Client: The target is a bacterial putative Se/S carrier protein-like domain-containing protein.

Target sequence: MDHLPLEKQERTLVFVLYSIHNVMKAEKVLRSQEVLFDTIPVPKEISADCGMAILVACDNRKRVRKMLENSGIDIKGIYLRTCGRYEKEND

Starting nanobody, numbered sequentially along the chain: QVQLVETGGGSVQAGDSLTLSCAASERISSFNYVGWYRQVPGKEREPVAALLVSSGRTNYADSVEGRFTISRDNAKNTMYLRMSSLKPEDTAVYYCAAMEFDDGFDVYYYWGQGTQVTVSS

Here is the predicted structure of the unmutated complex.
């Protein structure tokens, strides 16, 4: 499953941030640490805004959360994406 | 110095279409994100459409979804906002924006001077 593009994986995490500039910072942080990610439009089920979100593999959950927090990037929400459905995860 | 120049604004009737253009002094491919924002007097500037340059993916505010389309012509260093089914609520000054990193971690915003769009009922 690690060889599939993130969008084709059955279970992934969607990190929703507060602004496009925070998404840009997150992209830079993740790229600098060679974490596989994709940047997608925020699903309309989650937000009415015209923002972008960060898609990552589930096994990187703790790593990505810590990297963003350590870089001062506030996370608005983390959603588990399963077969096209989204469930918000607490903390 | 990056310069963005909007054109195409004007006064139209509800239901009309209008296309805004934004000519950039640098290649669109040099930016991370480009987009359109709008501002009504007395309110904060709000995002309308965003385009991730590396992938071409786009997103829109719900209030304009299905009516507005952001696009680009890399050969002309120009991005566009095609607005259809215009409503009086779309009346605003429209700004194009481009975003890239400076030499560090900070995000640099470039803005055009804005173009007025007025939609009469």

Consultant: The structures, and every verdict on how a change affects binding, are computed rather than measured.

Client: Does T58W with N59W disrupt the binder's association with the target?

Consultant: Yes, it is predicted to disrupt it severely. In CDR2, binder Asn59 rests against target Pro41 and Cys50 and hydrogen-bonds to Lys44 and the Gly51 backbone, while binder Thr58 only grazes the target. The variant has no reliable pose, so crowding by the two tryptophans is only a guess. The starting nanobody remains the working design.

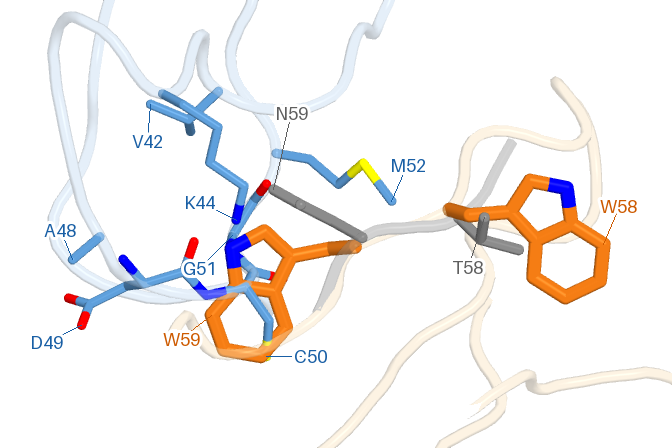
T58W and N59W laid onto the starting pose, with old side chains gray, new ones orange, and target residues including Lys44, Cys50 and Gly51 blue. Dashes in these pictures mark polar contacts in a single prediction; only those that persist from model to model count as bonds in the text.

Client: Would you expect L52M with Y109D to help the binder engage?

Consultant: Yes, the pair should help, and it enters the working design. In CDR2, binder Leu52 lay against target Thr39, whereas methionine reaches the target's hydrophobic Ile20 and Met52. In CDR3, binder Asp109 keeps the tyrosine's hydrogen bond to target His21. Binder Tyr33 loses several contacts, so there is a trade, and neither change can take sole credit.

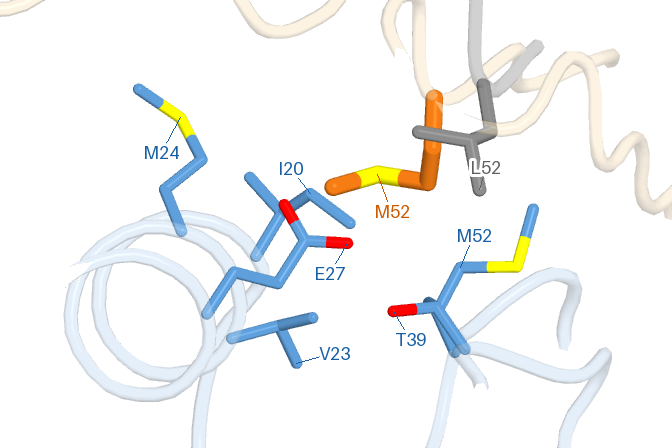
L52M beside target Ile20, Thr39 and Met52.

Client: Compare the Y33M, N59T, M99L, F101L variant with the working design: which is predicted to bind more tightly?

Consultant: The working design, so it stays. Binder Thr59 keeps the bond to the target's Gly51 backbone but gives up Pro41, Cys50 and Lys44. Binder Met33, in CDR1, still touches target Ile20. In CDR3, Leu99 loses that target residue, while Leu101 keeps the phenylalanine's partners. The losses at 59 and 99 may explain the decline.

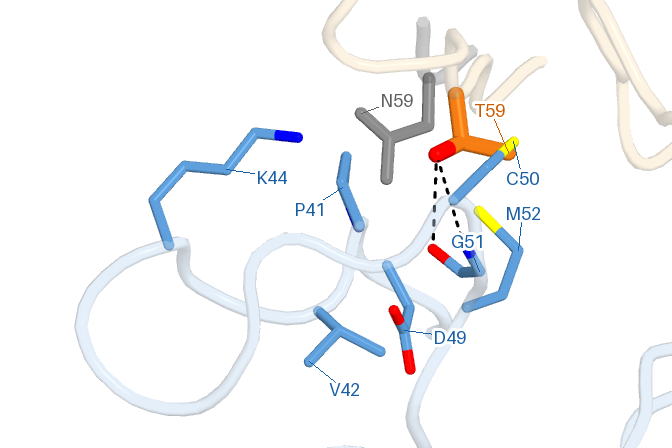
N59T beside target Pro41, Lys44, Cys50 and Gly51.

Client: Is the S55Y, N59V variant predicted to bind more strongly?

Consultant: No, it is predicted to bind far more weakly. In CDR2, Ser55 had no steady partner, and tyrosine now meets target Glu27 and bonds to Arg31. But binder Val59 has no polar side chain, so the hydrogen bonds to target Lys44 and Gly51 vanish. Binder Asp109 also loses its bond to target His21. These losses probably outweigh the additions.

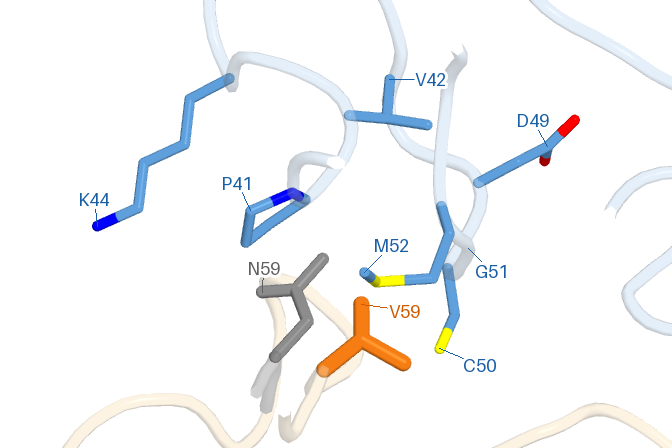
N59V beside target Pro41, Lys44 and Gly51.

Client: Would T58S, F105Y and V107A hurt the binder's grip?

Consultant: Yes, they are expected to weaken it. In CDR3, binder Phe105 lies across Lys25, Lys28 and Val29 of a target helix, but tyrosine touches only Lys28. Its hydroxyl may suit that patch of valine and lysine carbons poorly. Binder Ala107 still meets target His21 and Met24 with a smaller side chain, and binder Ser58 stays peripheral.

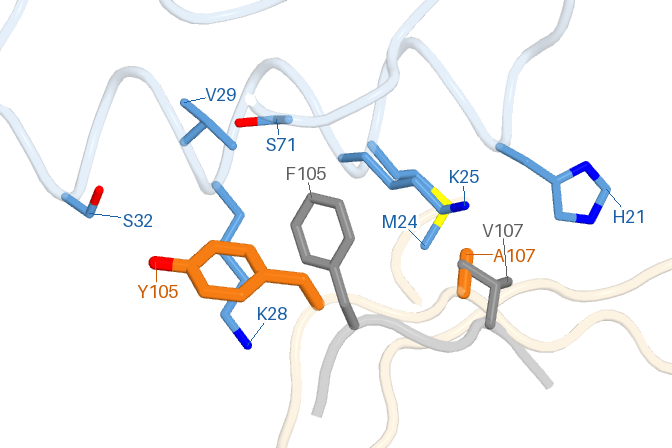
F105Y and V107A beside target His21, Met24, Lys25, Lys28 and Val29.

Client: Do T58K, N59P, F101N and V107P disrupt association?

Consultant: Yes, modelled association is far poorer. No dependable pose emerges, so only the old contacts offer clues. Proline cannot reproduce binder Asn59's hydrogen bonds, and asparagine would put a polar group where binder Phe101 covered target Met24, Lys25 and Lys28. Prolines could also distort both loops.

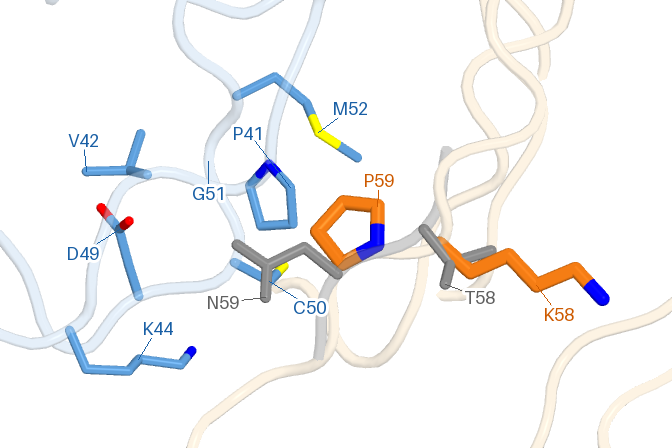
N59P and T58K laid onto the working design's pose, near target Pro41, Cys50 and Gly51.

Client: Would you expect S54T, R57F, F101W and F105L to help?

Consultant: No, I would expect them to hinder engagement greatly. In CDR2, binder Arg57 forms salt bridges with target Glu7 and Asp38 and bonds to the Thr39 backbone. Phenylalanine merely leans on target Pro41, and losing that charge pairing is a likely cost. Binder Trp101 and Leu105 stay on the target helix, though both leave its Lys25. Binder position 54 has no lasting contact either way.

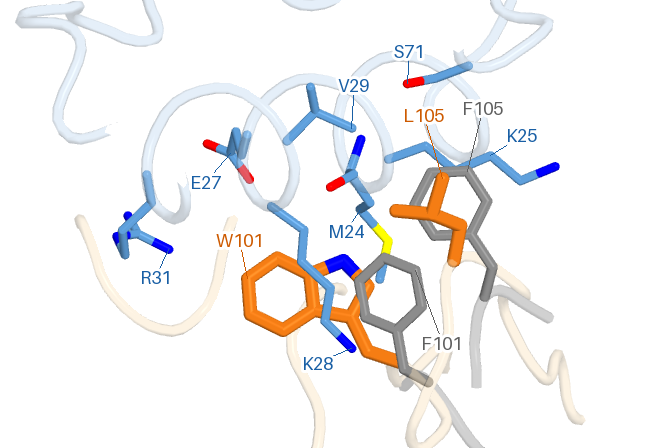
F101W and F105L beside target Met24, Lys25, Lys28 and Val29.

Client: Which is modelled to bind more tightly, the working design or its A50I, S54A, F101L, G104D variant?

Consultant: The variant, which becomes the working design. In CDR2, binder Ala50 hardly reached the target, whereas isoleucine settles against target Ile20 and Cys50, plausibly filling a hydrophobic gap. Binder Leu101 keeps the same helix contacts, and Ala54 and Asp104 have no steady partners. Binder Tyr33 regains target Met24, Glu27 and Met52, while the binder's own Met52 shifts to target Thr39. The isoleucine is an attractive explanation, but it is not tested alone.

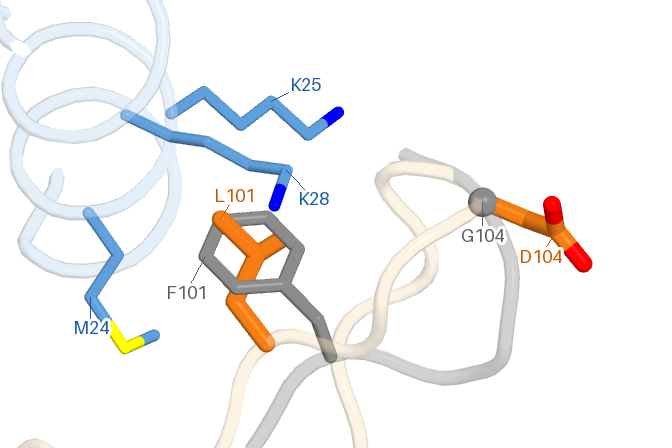
F101L and G104D near target Met24, Lys25 and Lys28.

Client: Is the Y33F, M52H, D109N variant predicted to bind more strongly?

Consultant: Yes, predicted binding improves, and all three changes carry forward. Without the hydroxyl, binder Phe33 loses the bond to target Glu27, but adds Val23 to its contacts with Ile20, Met24 and Met52. Binder His52 now bonds to that glutamate while still touching target Thr39, and binder Asn109 keeps the bond to target His21. This suggests a useful division of labour, with one ring covering the hydrophobic patch and the other satisfying the nearby acid.

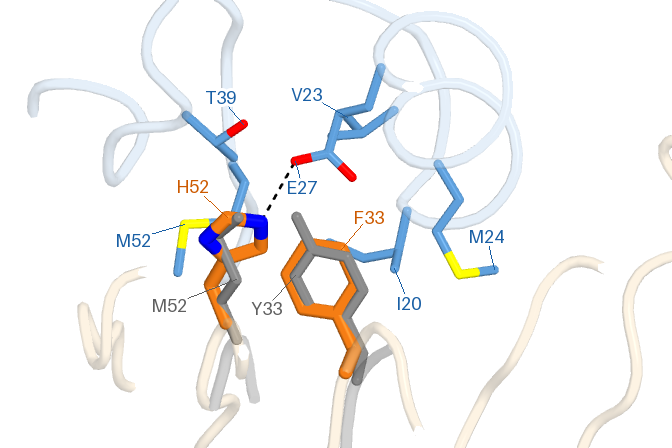
Y33F and M52H beside target Ile20, Val23, Glu27 and Thr39.

Client: Would F33L, I50A and H52L hurt the grip?

Consultant: Yes, computed binding weakens sharply. Binder Leu33 keeps target Ile20 and Met24 but misses Val23 and Met52. Binder Ala50 loses the isoleucine's hold on target Ile20, Cys50, Gly51 and Met52. Binder Leu52 cannot hydrogen-bond to target Glu27, although binder Ser55 steps in. The hydrophobic centre seems underfilled.

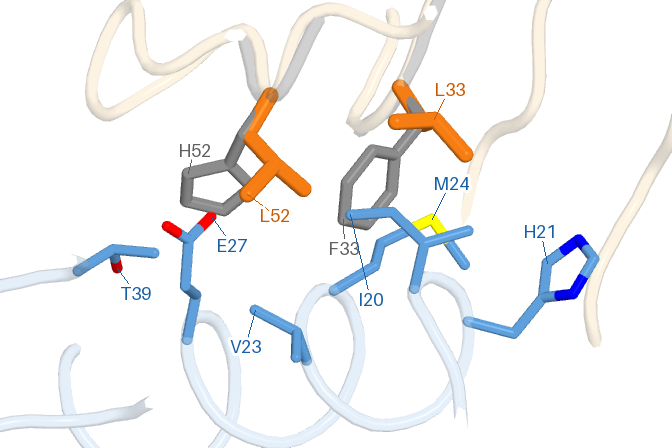
H52L and F33L near target Ile20, Val23, Met24 and Glu27, with the working design laid onto the variant's pose.

Client: Do F33N, I50T, H52Y and D102Y disrupt association?

Consultant: Yes, the predicted loss is large, and the variant cannot be placed with confidence. Binder Phe33 and Ile50 both covered target Ile20 and Met52, so polar replacements probably match that surface badly. Tyrosine is also bulkier than binder His52 beside target Glu27. Binder Asp102, in CDR3, only skimmed target Lys28.

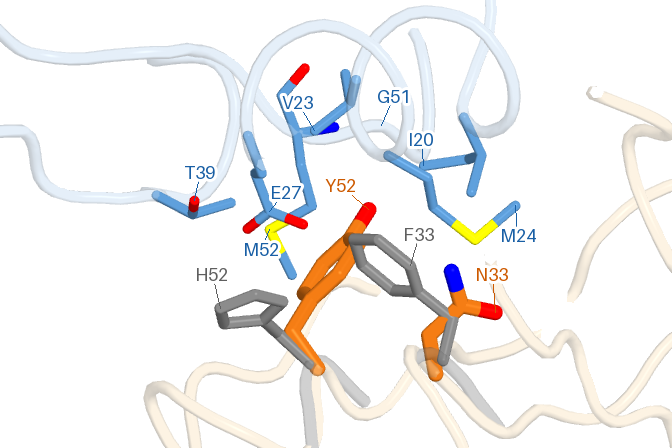
F33N and H52Y laid onto the working design's pose, near target Ile20, Val23 and Glu27.

Client: Should N59Y, D102Q and F105S help the binder engage?

Consultant: No, they are expected to hinder it. Binder Tyr59 touches target Gly51 but loses the backbone bond there, along with Pro41 and Cys50. Binder Pro47 and Ile50 also come off target Cys50, perhaps displaced by the ring. Binder Ser105 scarcely reaches the helix that phenylalanine covered, and Gln102 stays marginal.

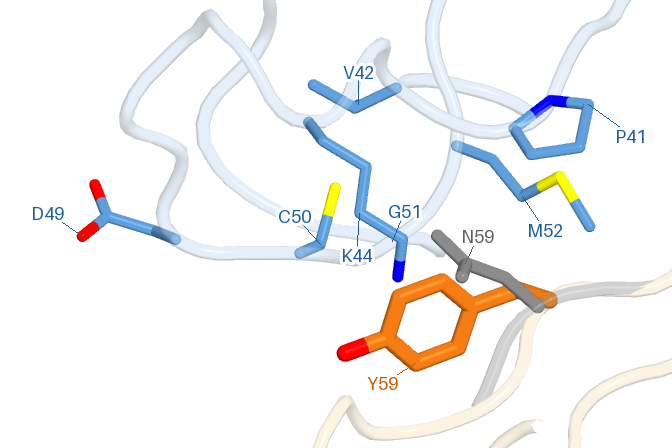
N59Y beside target Pro41, Cys50 and Gly51.

Client: Compare the I50T, R57F, N59S, F105W variant with the working design: which should bind more tightly?

Consultant: The working design, by prediction. Binder Thr50 only brushes the patch that isoleucine filled. Binder Phe57 still lies on target Ile40 and Pro41, but lacks the salt bridge to Glu7 and the bond to Thr39. These look like the main costs, since binder Ser59 keeps the bond to target Gly51 and binder Trp105 keeps its helix partners.

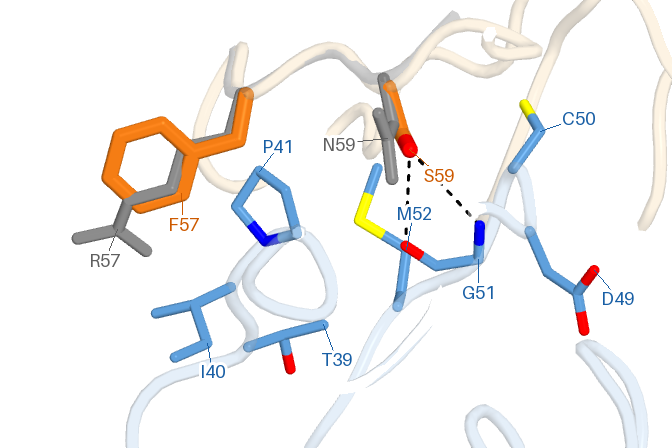
N59S and R57F beside target Thr39, Ile40, Pro41 and Gly51.

Client: Is the R57S, T58D, V107L, N109V variant predicted to bind more strongly?

Consultant: No, it is modelled as weaker. Binder Ser57 retains only target Pro41, and binder Val109 cannot make the asparagine's hydrogen bond to target His21. Binder Leu107 keeps the valine's partners and Asp58 remains at the edge, so the missing polar links are the likelier cause.

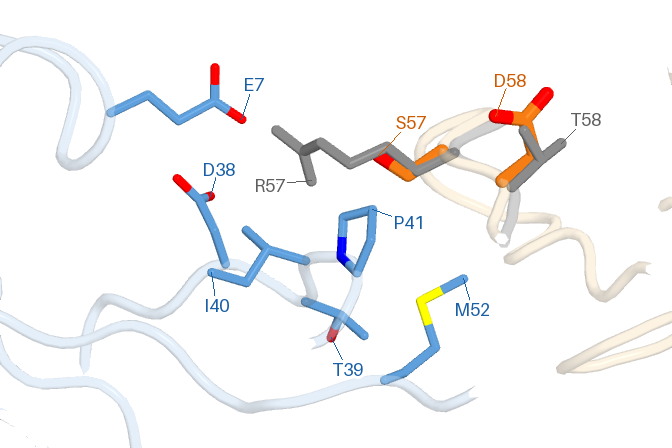
R57S and T58D near target Glu7, Thr39 and Pro41.

Client: Would I50F, R57I and V107L hurt the grip?

Consultant: Yes, they are predicted to loosen it. Binder Phe50 touches target Ile20 and Cys50 but loses Gly51 and Met52, suggesting a flat ring fits less well than branched isoleucine. Binder Ile57 keeps target Pro41 with none of the arginine's polar bonds. Binder Leu107 again meets target His21 and Met24.

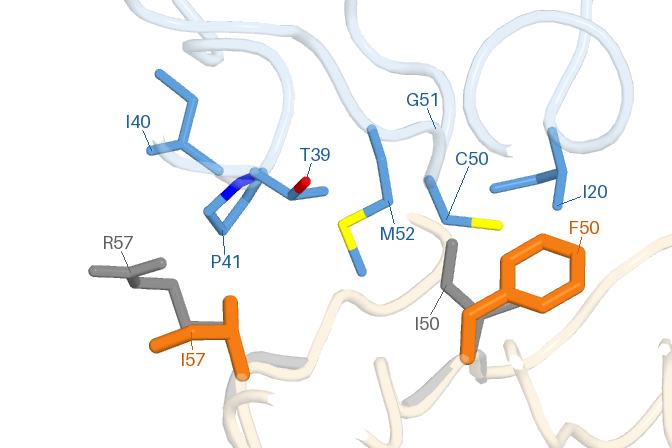
R57I and I50F beside target Ile20, Thr39, Pro41 and Cys50.

Client: Do F33L, I50Y and L101H disrupt association?

Consultant: Yes, computed association falls steeply. With no trustworthy pose, the new contacts are unknown. Leucine may underfill binder Phe33's hydrophobic site, tyrosine may crowd Ile50's, and histidine adds polarity where binder Leu101 lay on target Met24, Lys25 and Lys28.

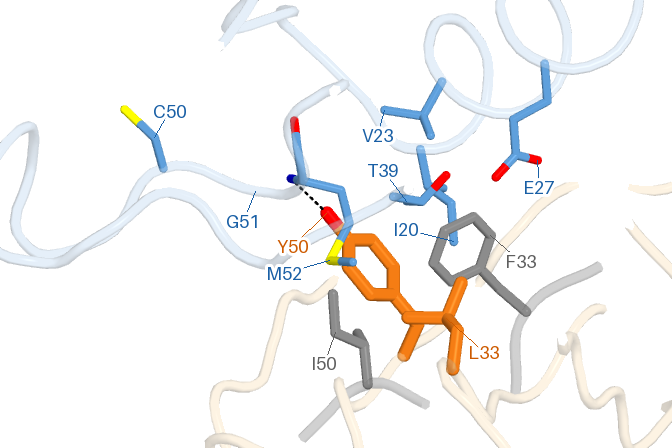
I50Y and F33L laid onto the working design's pose, near target Ile20, Val23, Cys50 and Met52.

Client: Which design comes out best overall?

Consultant: The working design carrying Y33F, A50I, L52H, S54A, F101L, G104D and Y109N relative to the start. It is predicted to bind far better than the starting nanobody, with a confidently modelled interface.

Its sequence is: QVQLVETGGGSVQAGDSLTLSCAASERISSFNFVGWYRQVPGKEREPVAILHVASGRTNYADSVEGRFTISRDNAKNTMYLRMSSLKPEDTAVYYCAAMELDDDFDVYNYWGQGTQVTVSS

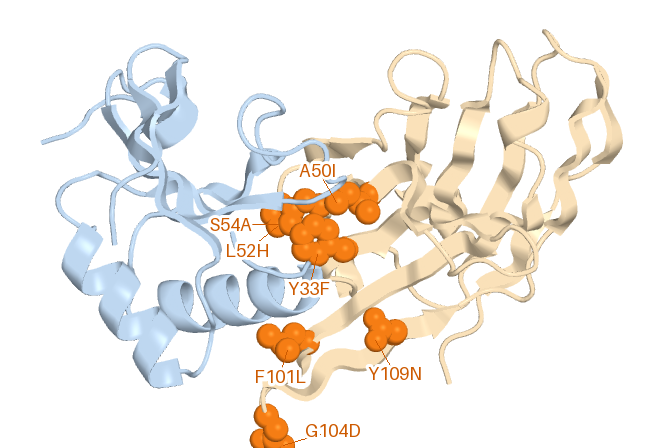
The whole final complex, with the target pale blue, the binder pale orange, and side chains that differ from the start as orange spheres.

Client: What does this target want from a binder?

Consultant: The changes come in groups, so preferences at single positions are inferences. The predictions favor a snug hydrophobic centre, with binder Phe33 and Ile50 together covering target Ile20, Val23, Met24, Cys50 and Met52. Along the target helix they favor nonpolar CDR3 side chains: Met99, Leu101, Phe105 and Val107.

Around these, they favor specific polar partners: binder His52 for target Glu27, binder Arg57 for target Glu7 and the Thr39 backbone, binder Asn59 for the target's Gly51 backbone, and a hydrogen-bonding residue such as binder Asn109 for target His21. The best design also pairs binder Asp62 and Asp103 with target Lys44 and Lys28, respectively.

They disfavor shrinking the binder's ring at 33 or putting a tiny, polar or aromatic residue at 50. Every variant that replaces binder Arg57, Asn59 or Phe105 is predicted to bind more weakly, even when it gains contacts elsewhere.